Side-chain replacements in a nanobody designed against YhbY

The target was the ribosome assembly RNA-binding protein YhbY from a gammaproteobacterium, with the sequence: MTLNNPQKKFLRARGHKLNPVVWIGQQGLTDNVLAEIEQALSHHELVKVKIRVGDRELRDQIVAQVAERLAAETVQQTGNMAIYWRRNPEQPKITLP

The starting binder was a nanobody (VHH) with the sequence: QVQLVESGGGSVQAGGSLRLSCAASGYTIRDNIIAWFRQAPGKGDERVAVIYVLVSKANYADSVKGRFTISQDNAKNTVYLQMNSLKPEDTALYYCASRSVFTGSKDYDNWGQGTQVTVSS

Computed backbone of the complex, before any changes:
């Protein structure tokens, strides 16, 4: 299901207030990091992640690979932060407009 | 088995062009960062170009900016280095390497054996 523009705007505003659930550092997308993000998406549907890898292009690659690996949508990327969305159809948490 | 194989090297006159290929087997380039390195006689390795395949972004060494272009063909699982306006100082063994963001290492972990480029004045 693809988010429309009002839904993206709603999620960005809500996500701006979040604290990062995990920090992705120089060791990259380890199994532990992916498991933490997966659990956070399942529990909250909207998740903020901090990526500190020292290279803008590497950060962009990692941001995209998280979204693909976890079947999540990148709602926003600003600096070292990325906000992901994924619906939990069994236990929905956030009501979209 | 994971493998990178370069091709397209050879001899060319200064001002000429060559296109190198880096074909991957045993894994997909899409999830990887692929770089071209070169080693000239008596010099250390130089990373001349890098491509972040999933996001299709590239960077270049200053020595080759404007002359070299790295590109990808995901269907062929291959990365290319188009080398234009070649100079004698571009003479080197050119080889590609790949790196994954999933392995927990920042080092390139697969290396090709290289293809020789020789530029005559």
């Amino acid at each position: 299901m693809t988010l429309n523009n009002p839904q993206k705007k709603f999620l960005r505003a809500r996500g701006h207030k979040l604290n990062p659930v995990v920090w992705i550092g120089q060791q990259g997308l380890t199994d532990n990091v992916l498991a933490e993000i997966e659990q956070a998406l399942s529990h909250h549907e909207l998740v903020k992640v901090k990526i500190r890898v020292g290279d803008r292009e590497l950060r962009d690659q990692i941001v995209a690979q998280v979204a693909e690996r976890l079947a999540a949508e990148t709602v926003q990327q600003t600096g070292n932060m990325a906000i992901y969305w994924r619906r939990n159809p069994e236990q929905p948490k956030i009501t979209l407009p | 088995q994971v493998q990178l194989v370069e091709s397209g090297g050879g001899s060319v006159q200064a001002g000429g062009s060559l296109r190198l290929s880096c074909a991957a087997s045993g894994y997909t380039i899409r999830d990887n960062i692929i770089a071209w390195f070169r080693q000239a006689p008596g010099k250390g390795d130089e990373r001349v170009a890098v491509i972040y395949v999933l996001v299709s972004k590239a960077n270049y060494a200053d020595s080759v900016k404007g002359r070299f272009t790295i590109s990808q063909d995901n269907a062929k699982n291959t990365v290319y280095l188009q080398m234009n306006s070649l100079k004698p100082e571009d003479t080197a063994l050119y080889y590609c390497a790949s790196r994954s963001v999933f392995t927990g290492s920042k080092d390139y972990d697969n290396w090709g054996q290289g293809t020789q480029v020789t530029v005559s004045s």

The site lay along a target helix bearing E57, D60, Q61, Q65, E68 and R69, and took in nearby L34 and the loops around L29 and D55. Residues were numbered sequentially along each chain, without an antibody numbering scheme. All structures and effects on binding were computed, not measured. Each mutant was made from, and compared with, the best design so far, called the current lead.

The first mutant was D31E, in CDR1. Binder D31 formed a backbone hydrogen bond with target Q65 and sat near the like charge of target E68. The replacement appeared to have essentially no effect on predicted binding and was not kept. The longer glutamate packed against Q65 and reached target R69 for a salt bridge, but it lost the hydrogen bond and remained near E68, so gains and losses may have cancelled.

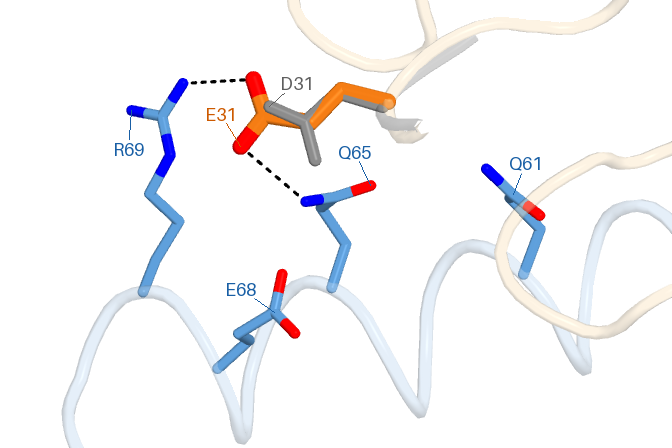
D31E near target Q65, E68 and R69, with the old side chain gray, the new one orange and target residues blue. Here and below, any dashes link polar atoms that lie close in one sampled model; the description keeps to bonds found in a majority of the models.

F102L changed a CDR3 ring that lay against target L29, L34, Q65 and R69. The modelled interaction lost strength against the current lead. Leucine retained only the L29 contact, suggesting that a smaller hydrophobic side chain could not span this patch.

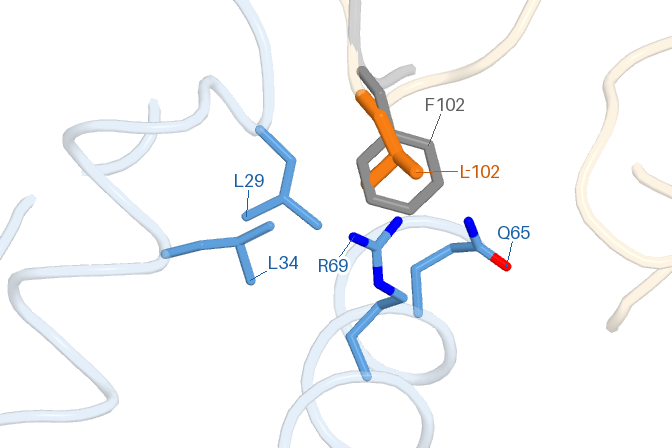
F102L with target L29, L34, Q65 and R69.

Y52F+V101I altered CDR2 and CDR3 together. Y52 hydrogen-bonded to target D55 and packed against E57, L58 and Q61, while V101 paired its backbone with that of target L29 and touched L29, I62 and Q65. The model suggested far lower affinity than before and gave no reliable complex. Loss of the tyrosine hydroxyl or crowding by isoleucine could have been responsible.

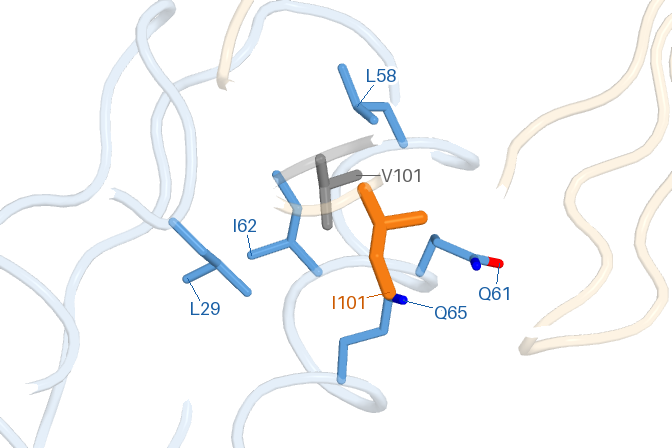
V101I overlaid on the earlier pose, with target L29, I62 and Q65.

V55H replaced a CDR2 valine that rested on target D60 and Q61 and made a backbone hydrogen bond with Q61. All told, the mutant was predicted to bind much more weakly. Its position on the target was uncertain, perhaps because an imidazole ring was too large to sit so close to the helix.

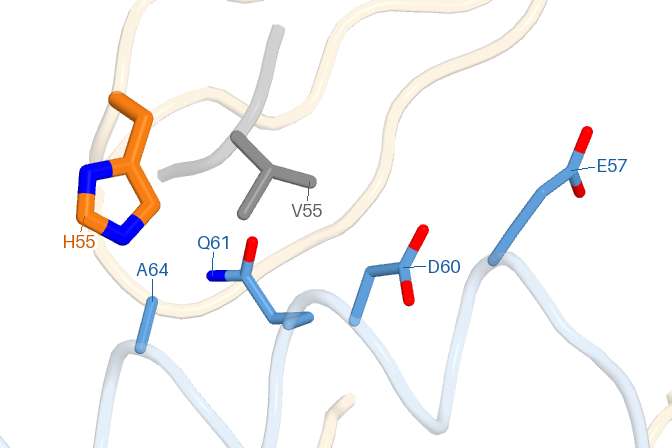
V55H beside target D60, Q61 and A64.

Y52N exchanged the tyrosine spanning target D55, E57, L58 and Q61 for a small amide. Its computed effect was to reduce binding sharply, and no dependable binding mode emerged. Asparagine can form hydrogen bonds, but it probably lacked both the reach to D55 and the ring's packing surface.

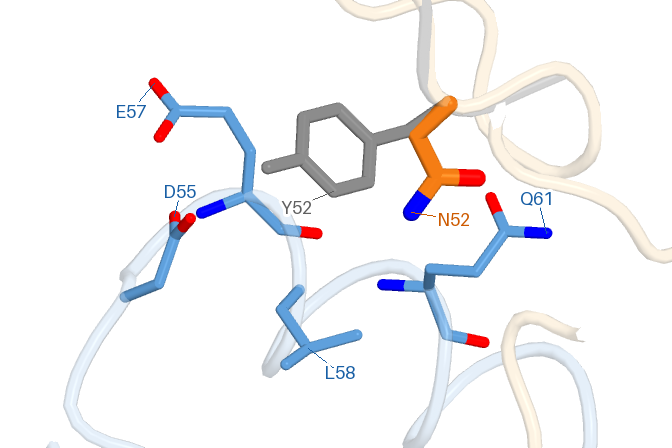
Y52N overlaid on the earlier pose, with target D55, E57, L58 and Q61.

K57F changed a CDR2 lysine that lay along target E57 and formed a salt bridge with D60. Set against the current lead, the mutant was a far weaker predicted binder, with no well-defined complex. An uncharged ring was presumably a poor partner for this acidic stretch.

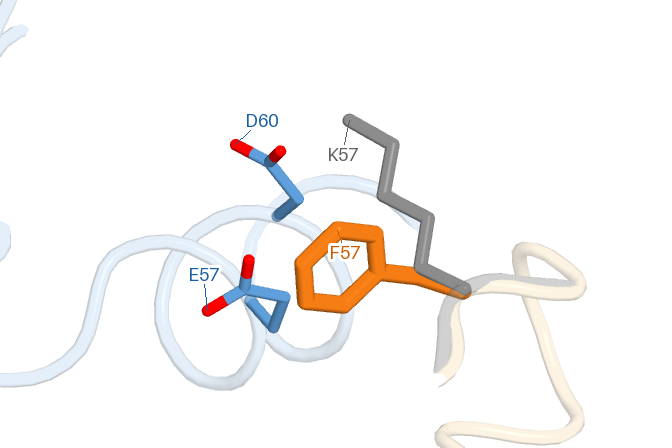
K57F overlaid on the earlier pose, with target E57 and D60.

D31E+N59I combined the earlier replacement next to target Q65 and E68 with one at binder N59, which hydrogen-bonded to target E57. The pair appeared to impair predicted binding severely, and the nanobody could not be placed with confidence. Because D31E alone had been neutral, N59I was the likelier cause, as isoleucine offers no polar group to a carboxylate.

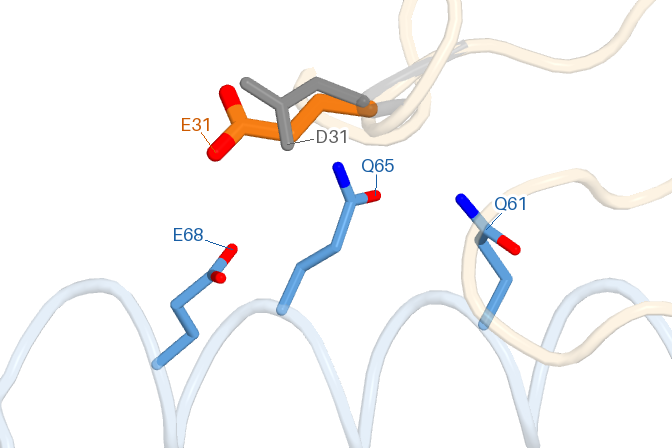
D31E overlaid on the earlier pose, with target Q61, Q65 and E68.

L54R replaced a CDR2 leucine that covered target A64 and Q65 and made a backbone hydrogen bond with Q61. The computed interaction lost much of its strength, and no convincing arrangement was found. Although target E68 was nearby, a long charged side chain may have fitted badly on the shallow surface at A64.

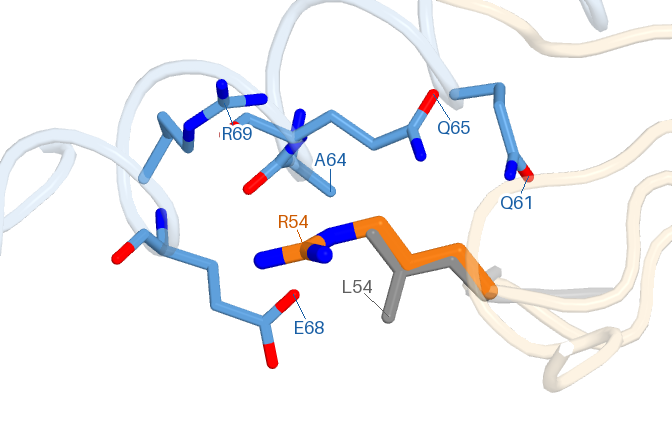
L54R overlaid on the earlier pose, with target Q61, A64, Q65 and E68.

D31K+N59M reversed the binder charge next to target Q65 and E68 and replaced the asparagine bonded to target E57. The model suggested that this left affinity far lower, without a trustworthy complex. The two effects could not be separated, although loss of the polar group at binder position 59 was shared with D31E+N59I.

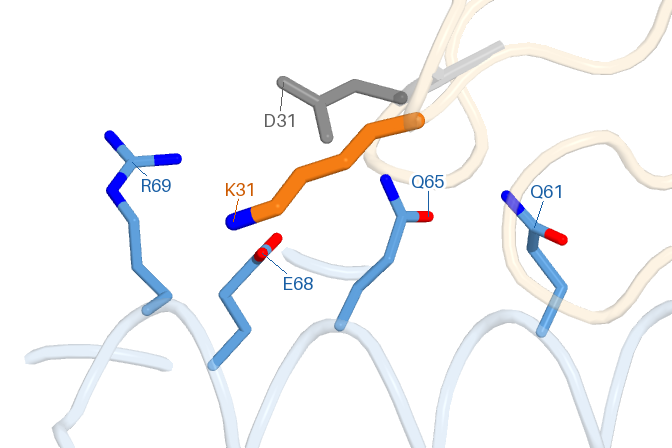
D31K overlaid on the earlier pose, with target Q65, E68 and R69.

R30H altered the CDR1 arginine that formed a salt bridge with target E68. Overall, the mutant was expected to bind much more weakly, and its docking was unresolved. Histidine is shorter and mostly neutral, so it probably could not maintain the ion pair.

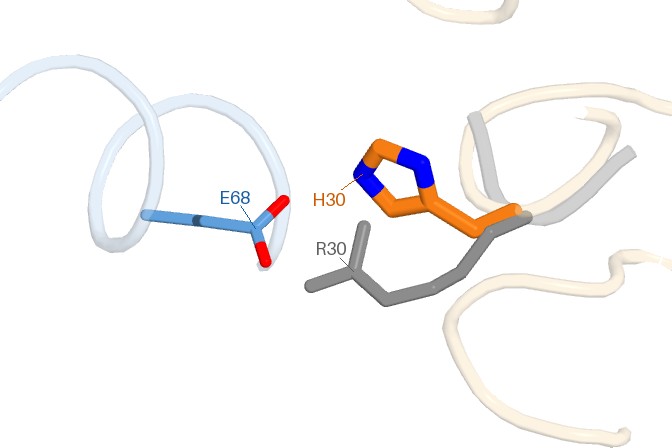
R30H overlaid on the earlier pose, with target E68.

V53S+G104L changed two binder residues at the margin of the interface, where V53 grazed target Q61 and G104 grazed target Q27. The predicted effect was to improve binding, and the mutant became the current lead. S53 remained marginal, whereas L104 packed against target G28 and L58. Neighbouring binder S105 also gained a contact with target Q27 and a backbone-to-backbone hydrogen bond with Q26. Leucine plausibly filled space that glycine had left empty, but neither replacement was tested alone.

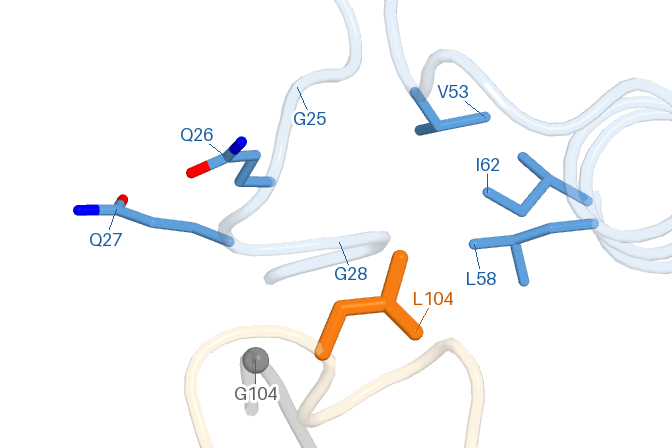
G104L with target Q27, G28 and L58, the old binder overlaid on the new pose.

L104D put a carboxylate in place of the leucine lying on target G28 and L58. Relative to the current lead, the mutant was a much weaker binder in the model and had no reliable orientation. Burying a charge against this largely nonpolar spot was probably costly.

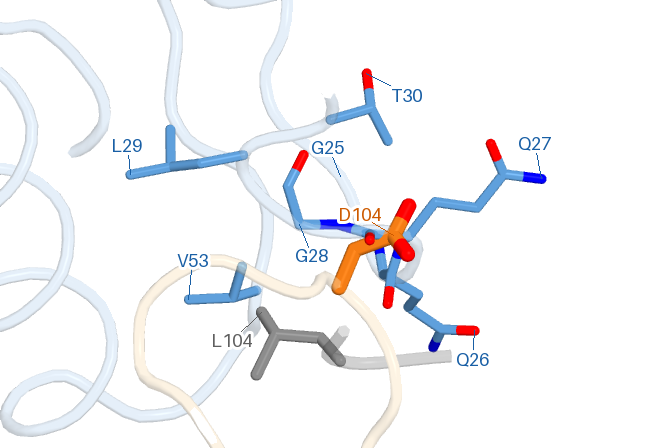
L104D overlaid on the earlier pose, with target Q27, G28 and L29.

Y52T shortened the side chain that bonded to target D55 and lay across E57, L58 and Q61. It appeared to impair computed binding greatly. Threonine touched only E57, and binder V55 lost its hold on target D60 and Q61. New contacts formed from binder R30, D31 and I33 to target Q61, Q65 and E57, respectively, but did not compensate. The tyrosine thus seemed to help seat CDR2 as a whole.

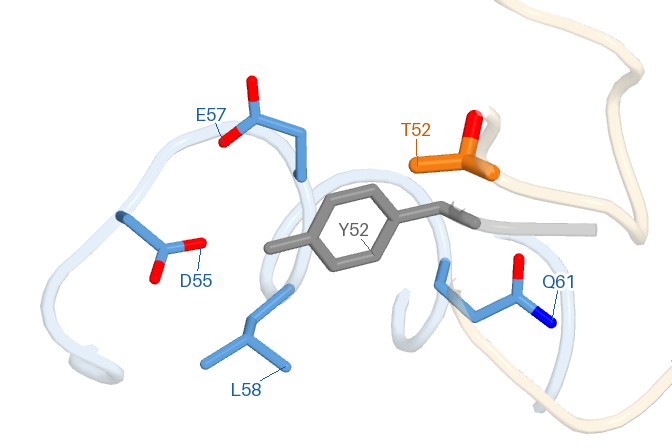
Y52T with target D55, E57, L58 and Q61.

Y52F+L54G removed both the hydroxyl that bonded to target D55 and the side chain that covered target A64 and Q65. The predicted interaction fell far below that of the current lead, and no credible complex was obtained. Either loss might have sufficed, and glycine may also have loosened the loop.

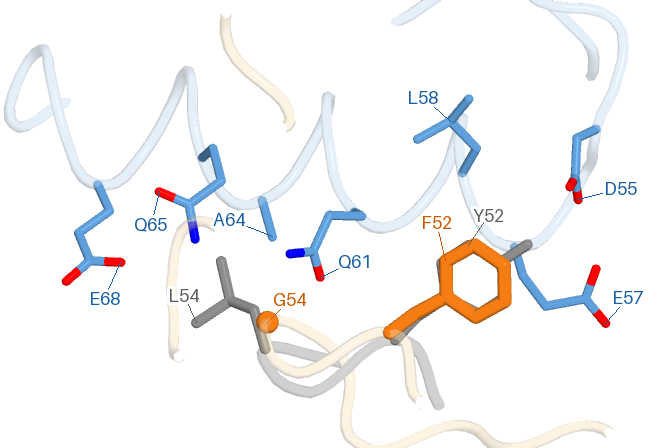
Y52F+L54G with target D55, L58, Q61, A64 and Q65.

L104H+S105N changed adjacent CDR3 residues, the first packed against target G28 and L58 and the second engaging Q26 and Q27. The model suggested that affinity ended lower than before. H104 only brushed target Q27 and T30, and N105 made no consistent contact, although binder L54 gained one with target E68. The pair seemed to loosen CDR3 from the target loop, with each replacement's share unknown.

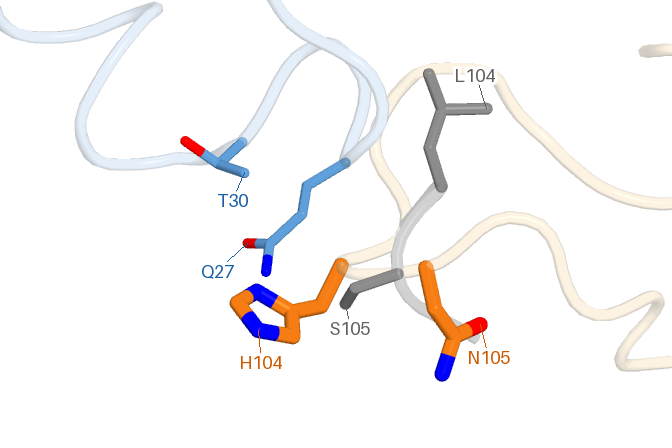
L104H+S105N with target Q27 and T30, the old binder overlaid on the new pose.

L54F enlarged the residue that sat on target A64 and Q65 and bonded through the backbone with Q61. On the whole, the mutant was predicted to bind far more weakly, and its placement was uncertain. Together with L54R, this suggested that the position had little room for a side chain larger than leucine.

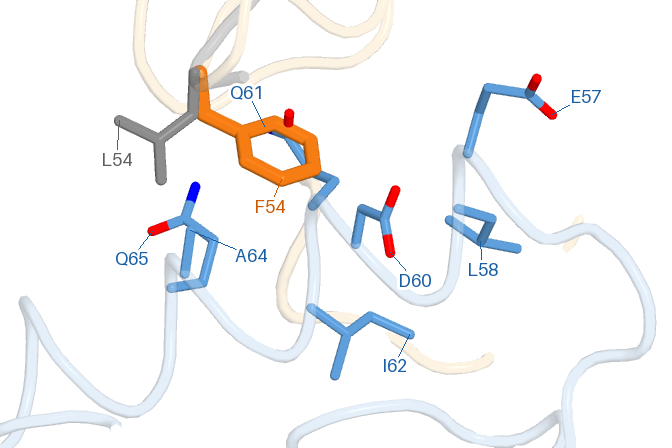
L54F overlaid on the earlier pose, with target Q61, A64 and Q65.

S105H replaced the serine that touched target Q27 and paired its backbone with that of Q26. Its modelled effect was to improve binding, and it was carried forward as the current lead. Histidine kept the Q27 contact but not the hydrogen bond. The ring may have offered a broader surface to the glutamine, although the contacts alone did not explain the gain.

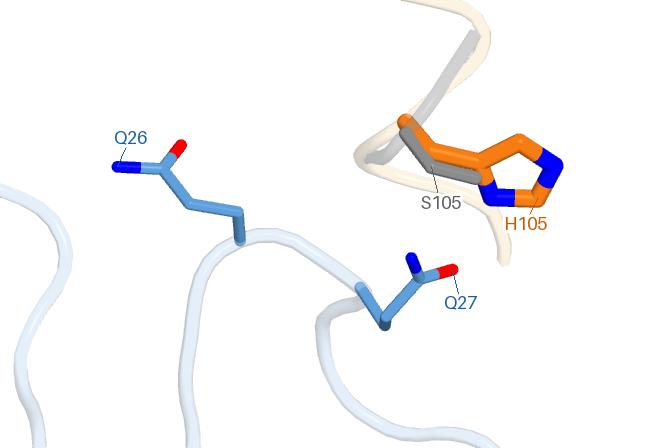
S105H with target Q26 and Q27.

F102D substituted an acid for the ring spanning target L29, L34, Q65 and R69. Compared with the current lead, the mutant was a far weaker predicted binder and gave no settled complex. Any attraction to R69 was apparently outweighed by lost hydrophobic packing, consistent with the milder decline for F102L.

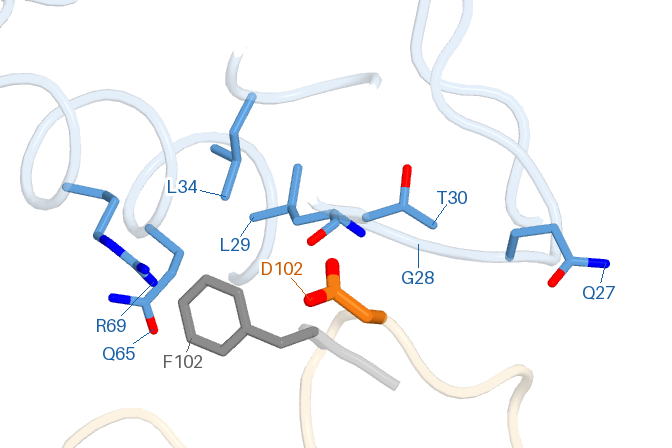
F102D overlaid on the earlier pose, with target L29, L34, Q65 and R69.

T103N+L104T changed binder T103, which had no persistent target contact, and the leucine on target G28 and L58. The pair appeared to weaken predicted binding substantially. N103 formed hydrogen bonds with the backbone of target L29 and with the backbone and side chain of target D31. However, T104 only skimmed target Q26, Q27 and G28, and binder H105 lost its Q27 contact. The new polar bonds probably did not repay the lost packing, though the replacements were not separated.

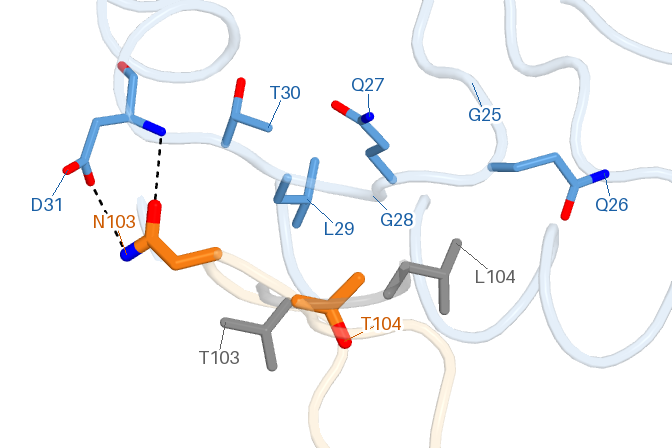
T103N+L104T with target Q27, G28, L29 and D31.

The best design was V53S+G104L+S105H, which had a confidently modelled interface and was predicted to bind far better than the starting nanobody. Its sequence was: QVQLVESGGGSVQAGGSLRLSCAASGYTIRDNIIAWFRQAPGKGDERVAVIYSLVSKANYADSVKGRFTISQDNAKNTVYLQMNSLKPEDTALYYCASRSVFTLHKDYDNWGQGTQVTVSS

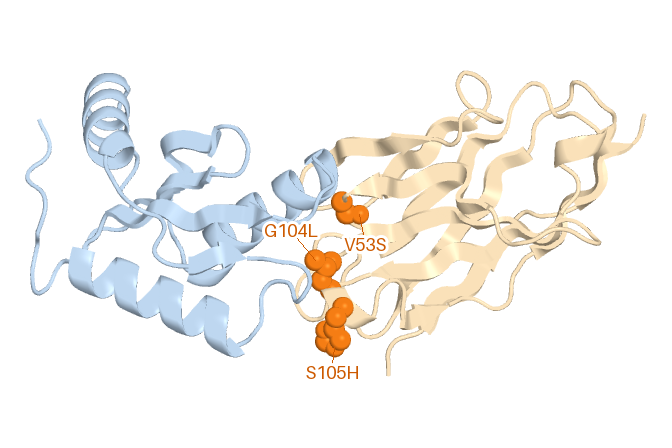
The final complex, with the target pale blue, the binder pale orange and the side chains that differ from the start as orange spheres.

Along the target helix, the predictions favored positive charges at binder positions 30 and 57, facing target E68 and D60. They also favored tyrosine at 52 to reach D55 and cover L58 and Q61, with compact aliphatic residues at 54 and 55 against the D60 to Q65 surface. Asparagine at 59 seemed worth keeping, although its bond to target E57 was absent from the final model, while position 31 accepted aspartate or glutamate.

In CDR3, the predictions favored retaining V101 with its backbone bond to target L29, an aromatic ring at 102 over L29 and L34, leucine at 104 against G28 and L58, and histidine at 105 against Q27. They disfavored smaller side chains at 52 and 102, bulkier ones at 54 and 55, acids at 102 and 104, removal of either positive charge, and new hydrogen bonds gained at the expense of packing.